# Substitutions in a nanobody against a molybdopterin synthase sulfur carrier subunit

The target, a molybdopterin synthase sulfur carrier subunit from Chloroflexota: MQVNFSATYRNITGIRSFELDVNDGDTVSDGIQKILKLYPELRVHWMNEAGELHAHLTVILNKADILSLSEGLDTPLKPDDIFDFVPPVGGG

The starting nanobody: QVQLVESGGGLVQAEGSLRLSCLVSGDGFNTYSIGWYRQAPGKQREFVARILKSGSIDYADSVRGRFTISKDNSKKTLYLQMGSLQPEDTAVYYCRLSSWLGYWGQGTQVTVSS

Computed backbone of the complex, before any changes:
Amino acid sequence: MQVNFSATYRNITGIRSFELDVNDGDTVSDGIQKILKLYPELRVHWMNEAGELHAHLTVILNKADILSLSEGLDTPLKPDDIFDFVPPVGGG
Amino acid sequence: QVQLVESGGGLVQAEGSLRLSCLVSGDGFNTYSIGWYRQAPGKQREFVARILKSGSIDYADSVRGRFTISKDNSKKTLYLQMGSLQPEDTAVYYCRLSSWLGYWGQGTQVTVSS
């Protein structure tokens, strides 16, 4: 699947986008964990010290905020899906 | 704190059947997706089946029609009925409750002899 980094995240990782290898049955949460394994420098920006995902992280799956999806972080991923990670506006 | 305990694994002949159970202690049994994964030696852990929090059921193509996932909400127990077992189904089977990081059981060994 395609992964896109906007603004701050592009600067942190040094890349604009990449192809993430996803397995059958991977969820949004699995995909985020795989990205953090590949780009550990994002960890301090995406997770708190307790290892929880920051509530202000905007995760877009195929132009929809995952908070609008009925399965949220458990939403299954498909090979042609697109992640967009958007930094918080005005503070972040 | 959530704990998952799998049981029901064992040795079975090809074309045989097994029923796996996963007892969930703690909160979250009905809040998140719950499912089964498996890992054969030297392979990556692979998805088998899950029940989404909406109640919808997903199966991996390799098990569709042979395996049936179900749960008992009053017992906080997830089940996997495995039929028409083949040697390639040999693996450690893990129960998973999907939160952000996910909770995993310790696994139960299923061995299918040819």

The site joins a helical patch on the target, around Ser29, Asp30 and Gln33, to loops carrying Gly25 and the acidic Glu71 and Asp74. Initially, the binder's CDR2 lies along target Glu71, its CDR1 meets Asp74, its CDR3 reaches the helix, and its framework Phe47 rests on Asp24 and Gly25. Numbering is sequential along each chain, with no antibody scheme, and every substitution is in the binder. All structures and binding outcomes here are computed, not measured.

## Step 1: Tyr32His, Lys53Arg and Ser98Gly

If Tyr32His, Lys53Arg and Ser98Gly are made together, the binder is predicted to bind better. Arg53 in CDR2 keeps the lysine's contacts and adds a salt bridge and a backbone hydrogen bond to target Glu71. Positions 32 and 98 only graze target Asp74, before and after, while binder Ser99 gains a hydrogen bond to target Ser29. The credit cannot be divided, and all three carry forward.

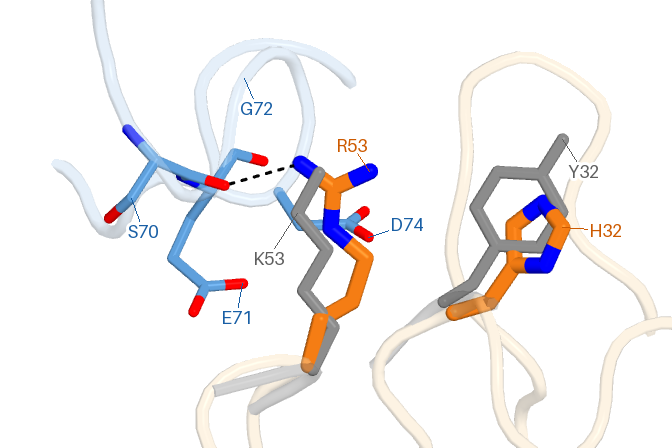
Lys53Arg and Tyr32His near target Ser70, Glu71 and Asp74, with old side chains gray, new ones orange and target residues blue. These views use one predicted model apiece and draw its polar contacts as dashes; only those that persist from model to model count as bonds in the text.

## Step 2: Asp58Ile

Asp58Ile yields a binder expected to grip less firmly than the running best. The CDR2 aspartate hardly reaches target Pro76, whereas isoleucine settles against it. That looks like a reasonable nonpolar pairing, so the contacts don't explain the loss. Asp58 stays.

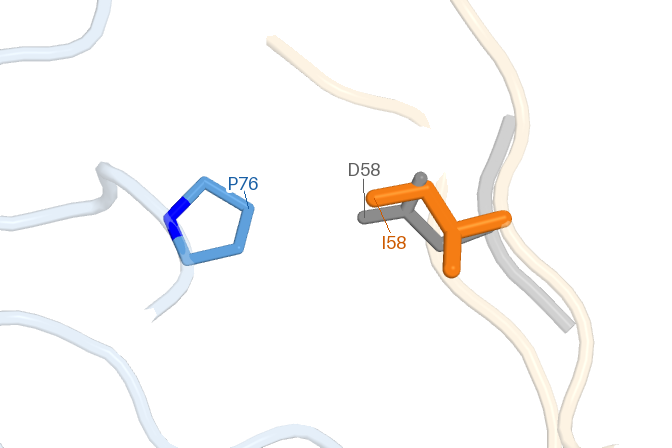
Asp58Ile beside target Pro76.

## Step 3: Ser54Asn

Ser54Asn is predicted to leave affinity about where it is. Serine hydrogen-bonds to target Glu71 through both backbone and hydroxyl, and asparagine keeps only the backbone bond. The hydroxyl therefore seems dispensable, but with nothing gained, Ser54 remains.

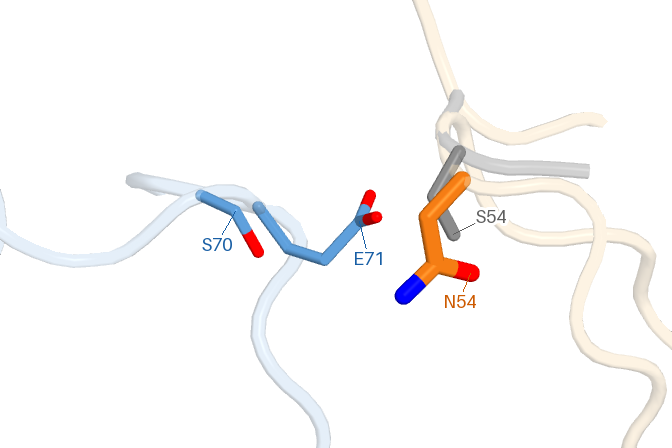
Ser54Asn near target Ser70 and Glu71.

## Step 4: Ser33Ile, Arg53Met and Gly98Leu

I'd call Ser33Ile with Arg53Met and Gly98Leu a heavy loser for predicted binding. The variant cannot be placed reliably on the target. It gives up the Ser33 hydroxyl that bonds to target Asp74 and the charge facing target Glu71, and adds bulk at 98. Three greasy side chains probably suit this acidic surface poorly, though none can be singled out. The set is dropped.

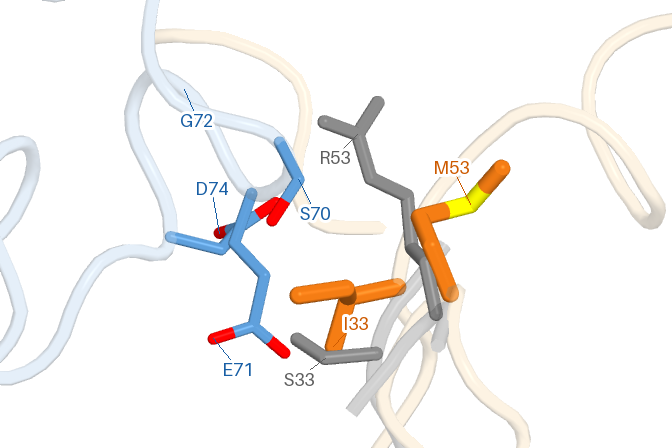
Arg53Met and Ser33Ile near target Ser70, Glu71 and Asp74.

## Step 5: Gly98Asp

If Gly98Asp is made, the modelled binding gets worse. Glycine in CDR3 merely skirts target Asp74, but aspartate puts a second negative charge close to it, and repulsion is the likely cost. Binder Arg53 also stops packing against target Glu71. Gly98 is kept.

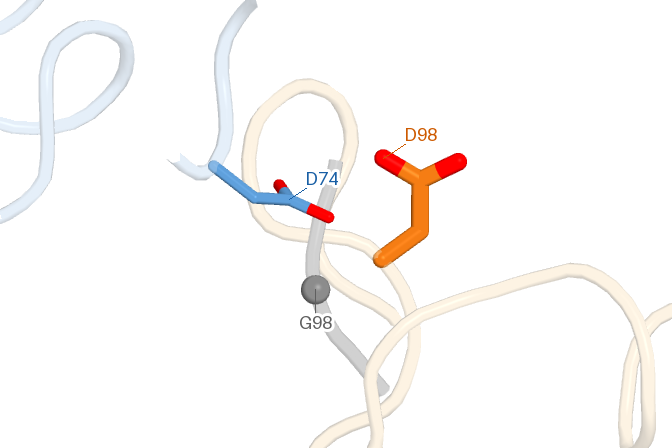
Gly98Asp next to target Asp74.

## Step 6: Leu52Tyr

Leu52Tyr yields a firmer predicted grip than the running best. Both CDR2 side chains lie against target Glu71 and Pro76, and binder Arg50 actually loses its packing against target Gly25. With no new partner, my inference is that the broad ring covers the proline and the glutamate's aliphatic stem better. Tyr52 joins the running best.

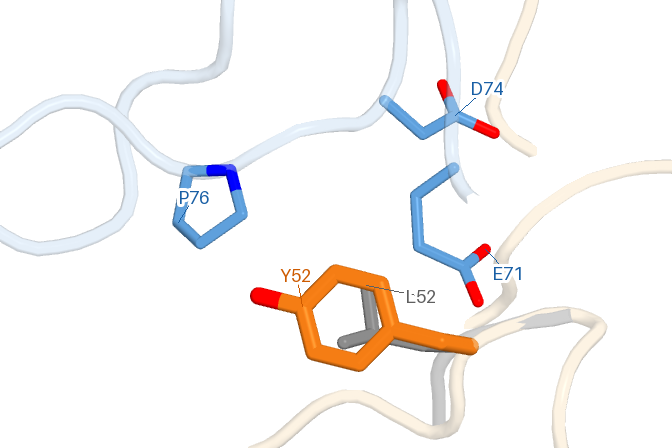
Leu52Tyr among target Glu71, Asp74 and Pro76.

## Step 7: Trp100Asn

Trp100Asn is predicted to reduce affinity. This CDR3 tryptophan nestles among target Ser29, Ile32, Gln33, Leu36, Met47, Glu52 and Leu53. Its backbone hydrogen-bonds to Ser29 and Gln33, and its indole to the backbone of target Gly51. Asparagine trades all that for a contact with target Leu73, and is presumably too small and polar for this largely hydrophobic patch. Trp100 stays.

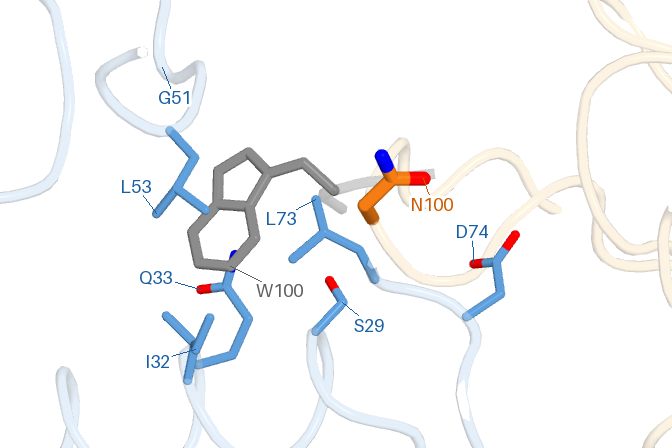
Trp100Asn with target Ser29, Ile32, Gln33, Gly51, Leu53 and Leu73.

## Step 8: Tyr52Ser, Arg53Lys and Ser99Arg

I'd expect Tyr52Ser with Arg53Lys and Ser99Arg to lose badly on binding. No dependable complex emerges. Lys53 was accommodated in the starting design, so I suspect the missing ring over target Glu71 and Pro76, or a long arginine where Ser99 approaches target Ser29. This variant cannot separate them, and it is discarded.

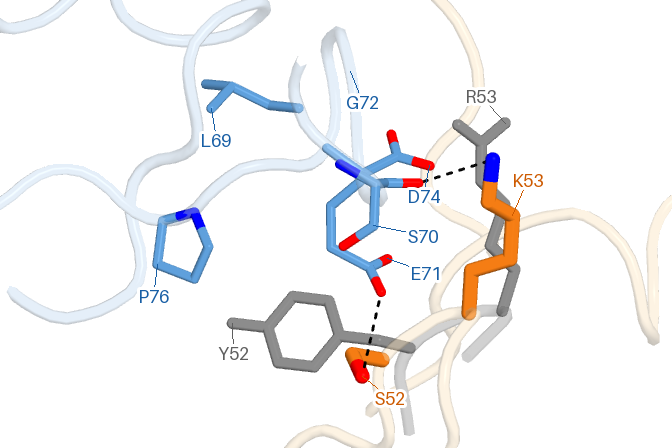
Arg53Lys and Tyr52Ser near target Ser70, Glu71, Asp74 and Pro76.

## Step 9: Tyr52Lys

If Tyr52Lys is made, the binder is predicted to bind far worse. Lysine still touches target Glu71 but leaves Pro76. Binder Arg53 gains a salt bridge to target Asp74, yet loses its bond to target Ser70. The backbone bond from binder Ser33 to Asp74 also goes, as does Trp100's contact with target Glu52. Even among acidic residues, a positive charge seems no replacement for the ring's packing, so Tyr52 remains.

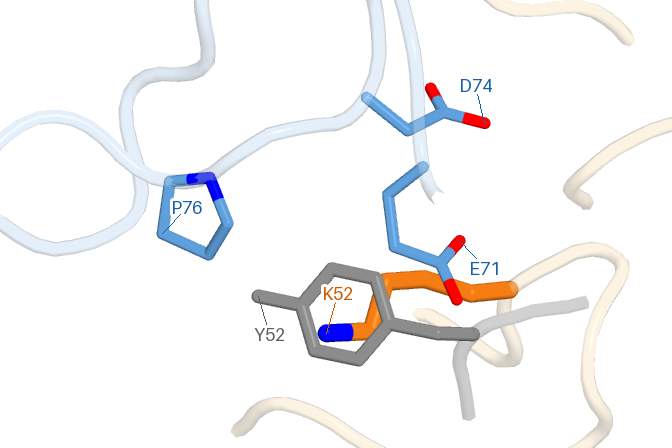
Tyr52Lys among target Glu71, Asp74 and Pro76.

## Step 10: Arg53Gln

Arg53Gln yields a binder modelled to grip about as firmly as the running best. Glutamine retains the backbone hydrogen bond to target Glu71 but loses the salt bridge, the packing and the bond to target Ser70. Elsewhere, binder Ser99 gains a backbone bond to target Asp74, and Trp100 slips off target Glu52. The salt bridge appears optional, which cautions against crediting it for step 1. Arg53 is kept.

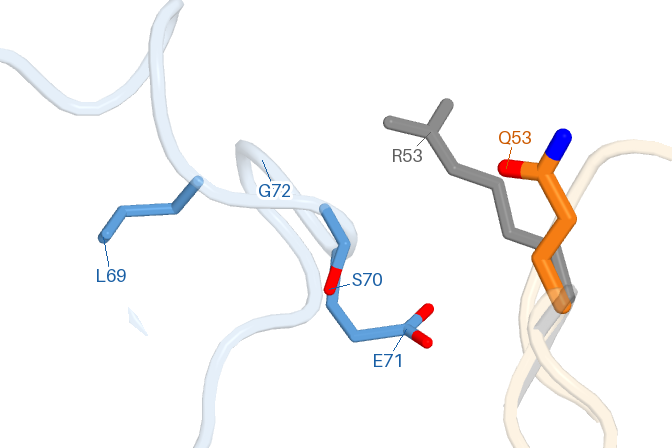
Arg53Gln along target Leu69, Ser70, Glu71 and Gly72.

## Step 11: Tyr52Leu, Ser54Asp and Arg96Ser

Tyr52Leu, Ser54Asp and Arg96Ser together are predicted to reduce affinity sharply, leaving no trustworthy binding mode. Leu52 was workable earlier, so its return is unlikely to be the whole cause. Asp54 would set a carboxylate beside target Glu71, and Ser96 cannot make the arginine's salt bridge to target Asp30. Either could matter, and none of the three is retained.

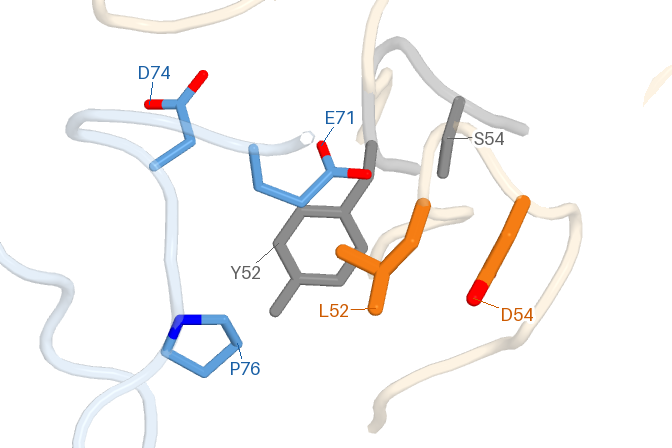
Tyr52Leu and Ser54Asp near target Glu71, Asp74 and Pro76.

## Step 12: Arg96Ile

I'd call Arg96Ile a major loser for computed binding. This single CDR3 substitution leaves the nanobody's placement uncertain. Arginine pairs with Asp30 on the target helix, and isoleucine has neither the charge nor the reach. That salt bridge probably anchors the loop, and its loss might also account for step 11. Arg96 stays.

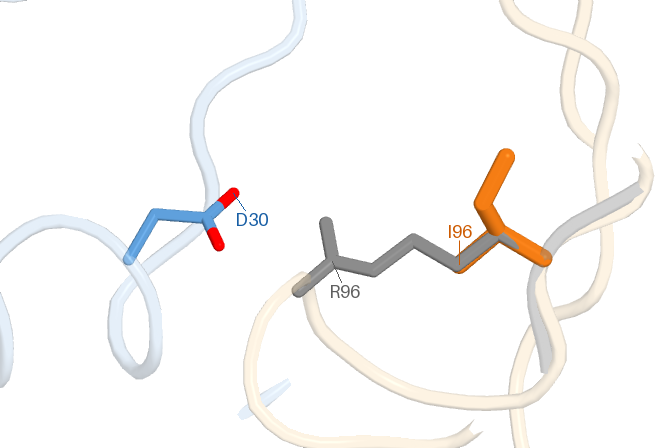
Arg96Ile near target Asp30, with the variant laid onto the earlier design's pose.

## Step 13: Leu101Pro

If Leu101Pro is made, predicted binding improves. Leucine leans on target Gln33, whereas proline hydrogen-bonds to it through the backbone carbonyl. Binder Trp100 gives up its own bond to Gln33 and its contact with target Glu52. Meanwhile, binder Ser99 gains backbone and side-chain bonds to target Asp74, and framework Tyr37 bonds to the backbone of target Gly25. Proline may hold CDR3 in a shape that seats better, and it carries forward.

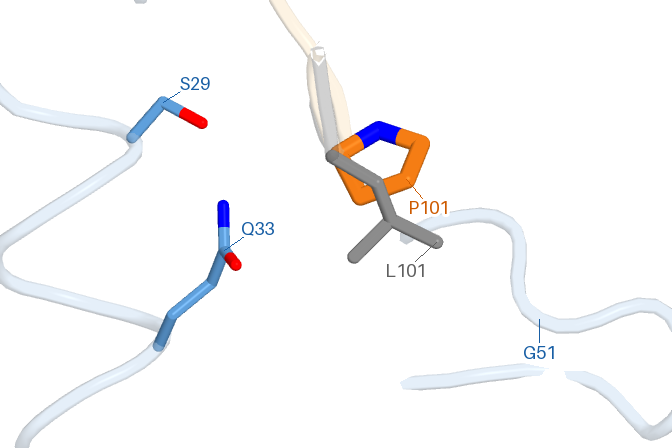
Leu101Pro with target Ser29, Gln33 and Gly51.

## Step 14: Tyr52His

Tyr52His yields a looser predicted grip than the running best. Histidine still lies against target Glu71 and Pro76, but binder Arg53 and Ser54 both lose their backbone bonds to Glu71. The smaller, more polar ring may position CDR2 less well. Tyr52 is retained.

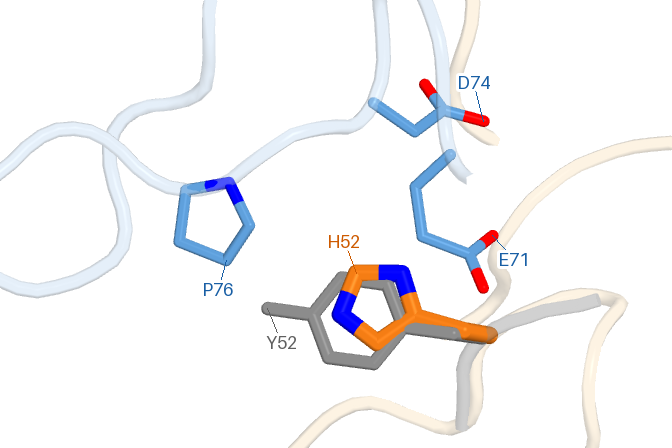
Tyr52His among target Glu71, Asp74 and Pro76.

## Step 15: Ser99Gly

Ser99Gly is predicted to roughly preserve affinity. The hydroxyl's bond to target Asp74 disappears, but the backbone bonds to target Ser29 and Asp74 survive. The main chain seems to do the useful work here. Ser99 remains.

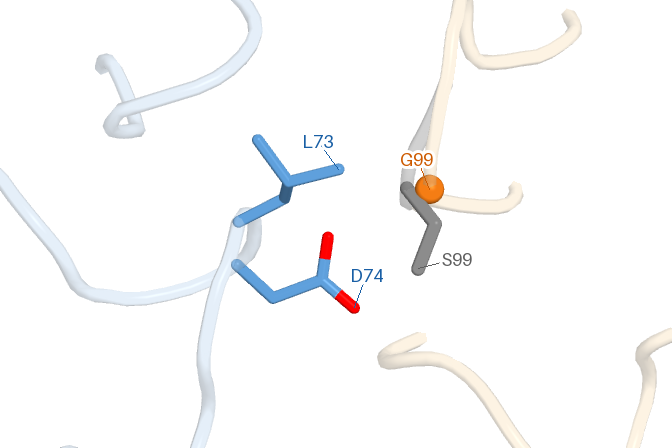
Ser99Gly near target Leu73 and Asp74.

## Step 16: Tyr52Pro

I'd call Tyr52Pro a severe loser for modelled binding. Proline touches target Glu71 but not Pro76, and binder Ser33 loses its side-chain bond to target Asp74. As with lysine, leaving Pro76 accompanies a large loss, and proline may also distort CDR2. Tyr52 stays.

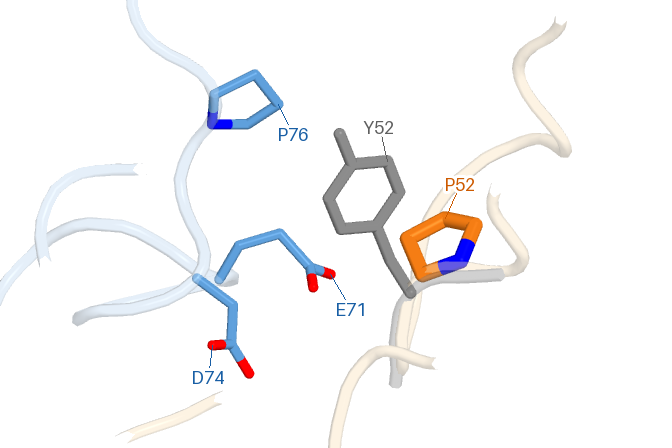
Tyr52Pro among target Glu71, Asp74 and Pro76.

## What the target wants

The overall best is the design from step 13: QVQLVESGGGLVQAEGSLRLSCLVSGDGFNTHSIGWYRQAPGKQREFVARIYRSGSIDYADSVRGRFTISKDNSKKTLYLQMGSLQPEDTAVYYCRLGSWPGYWGQGTQVTVSS

It carries Tyr32His, Leu52Tyr, Lys53Arg, Ser98Gly and Leu101Pro, and is predicted to bind far better than the start, with a confidently modelled interface.

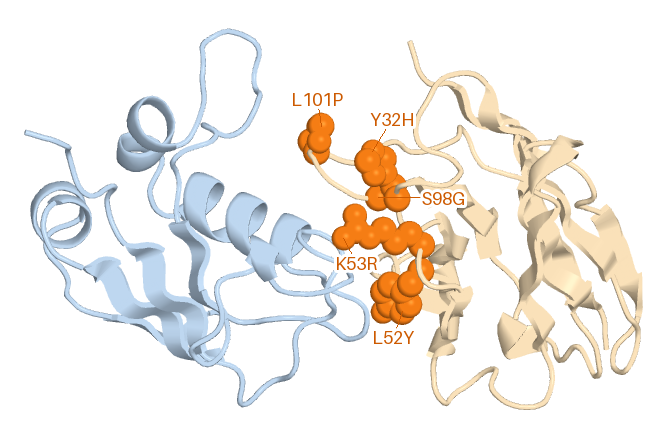
The final complex, target pale blue and binder pale orange, with side chains that differ from the start as orange spheres.

On the helical side, the predictions favor a CDR3 with arginine at 96 for target Asp30, a large aromatic at 100 for the hydrophobic patch, and proline at 101 beside target Gln33. Along the acidic loop, they favor tyrosine at binder position 52, spanning target Glu71 and Pro76. Positions 53, 54 and 99 keep their backbone bonds with some latitude, accepting glutamine, asparagine and glycine respectively. Binder Ser33 holds target Asp74, while Tyr37, Phe47 and Arg50 meet the Gly25 loop, though none of these is varied alone.

The predictions argue against an acid at 98, isoleucine at 58 or 96, a small polar residue at 100, and lysine, histidine or proline at 52. They also disfavor making the residues that face target Glu71 and Asp74 greasy all at once.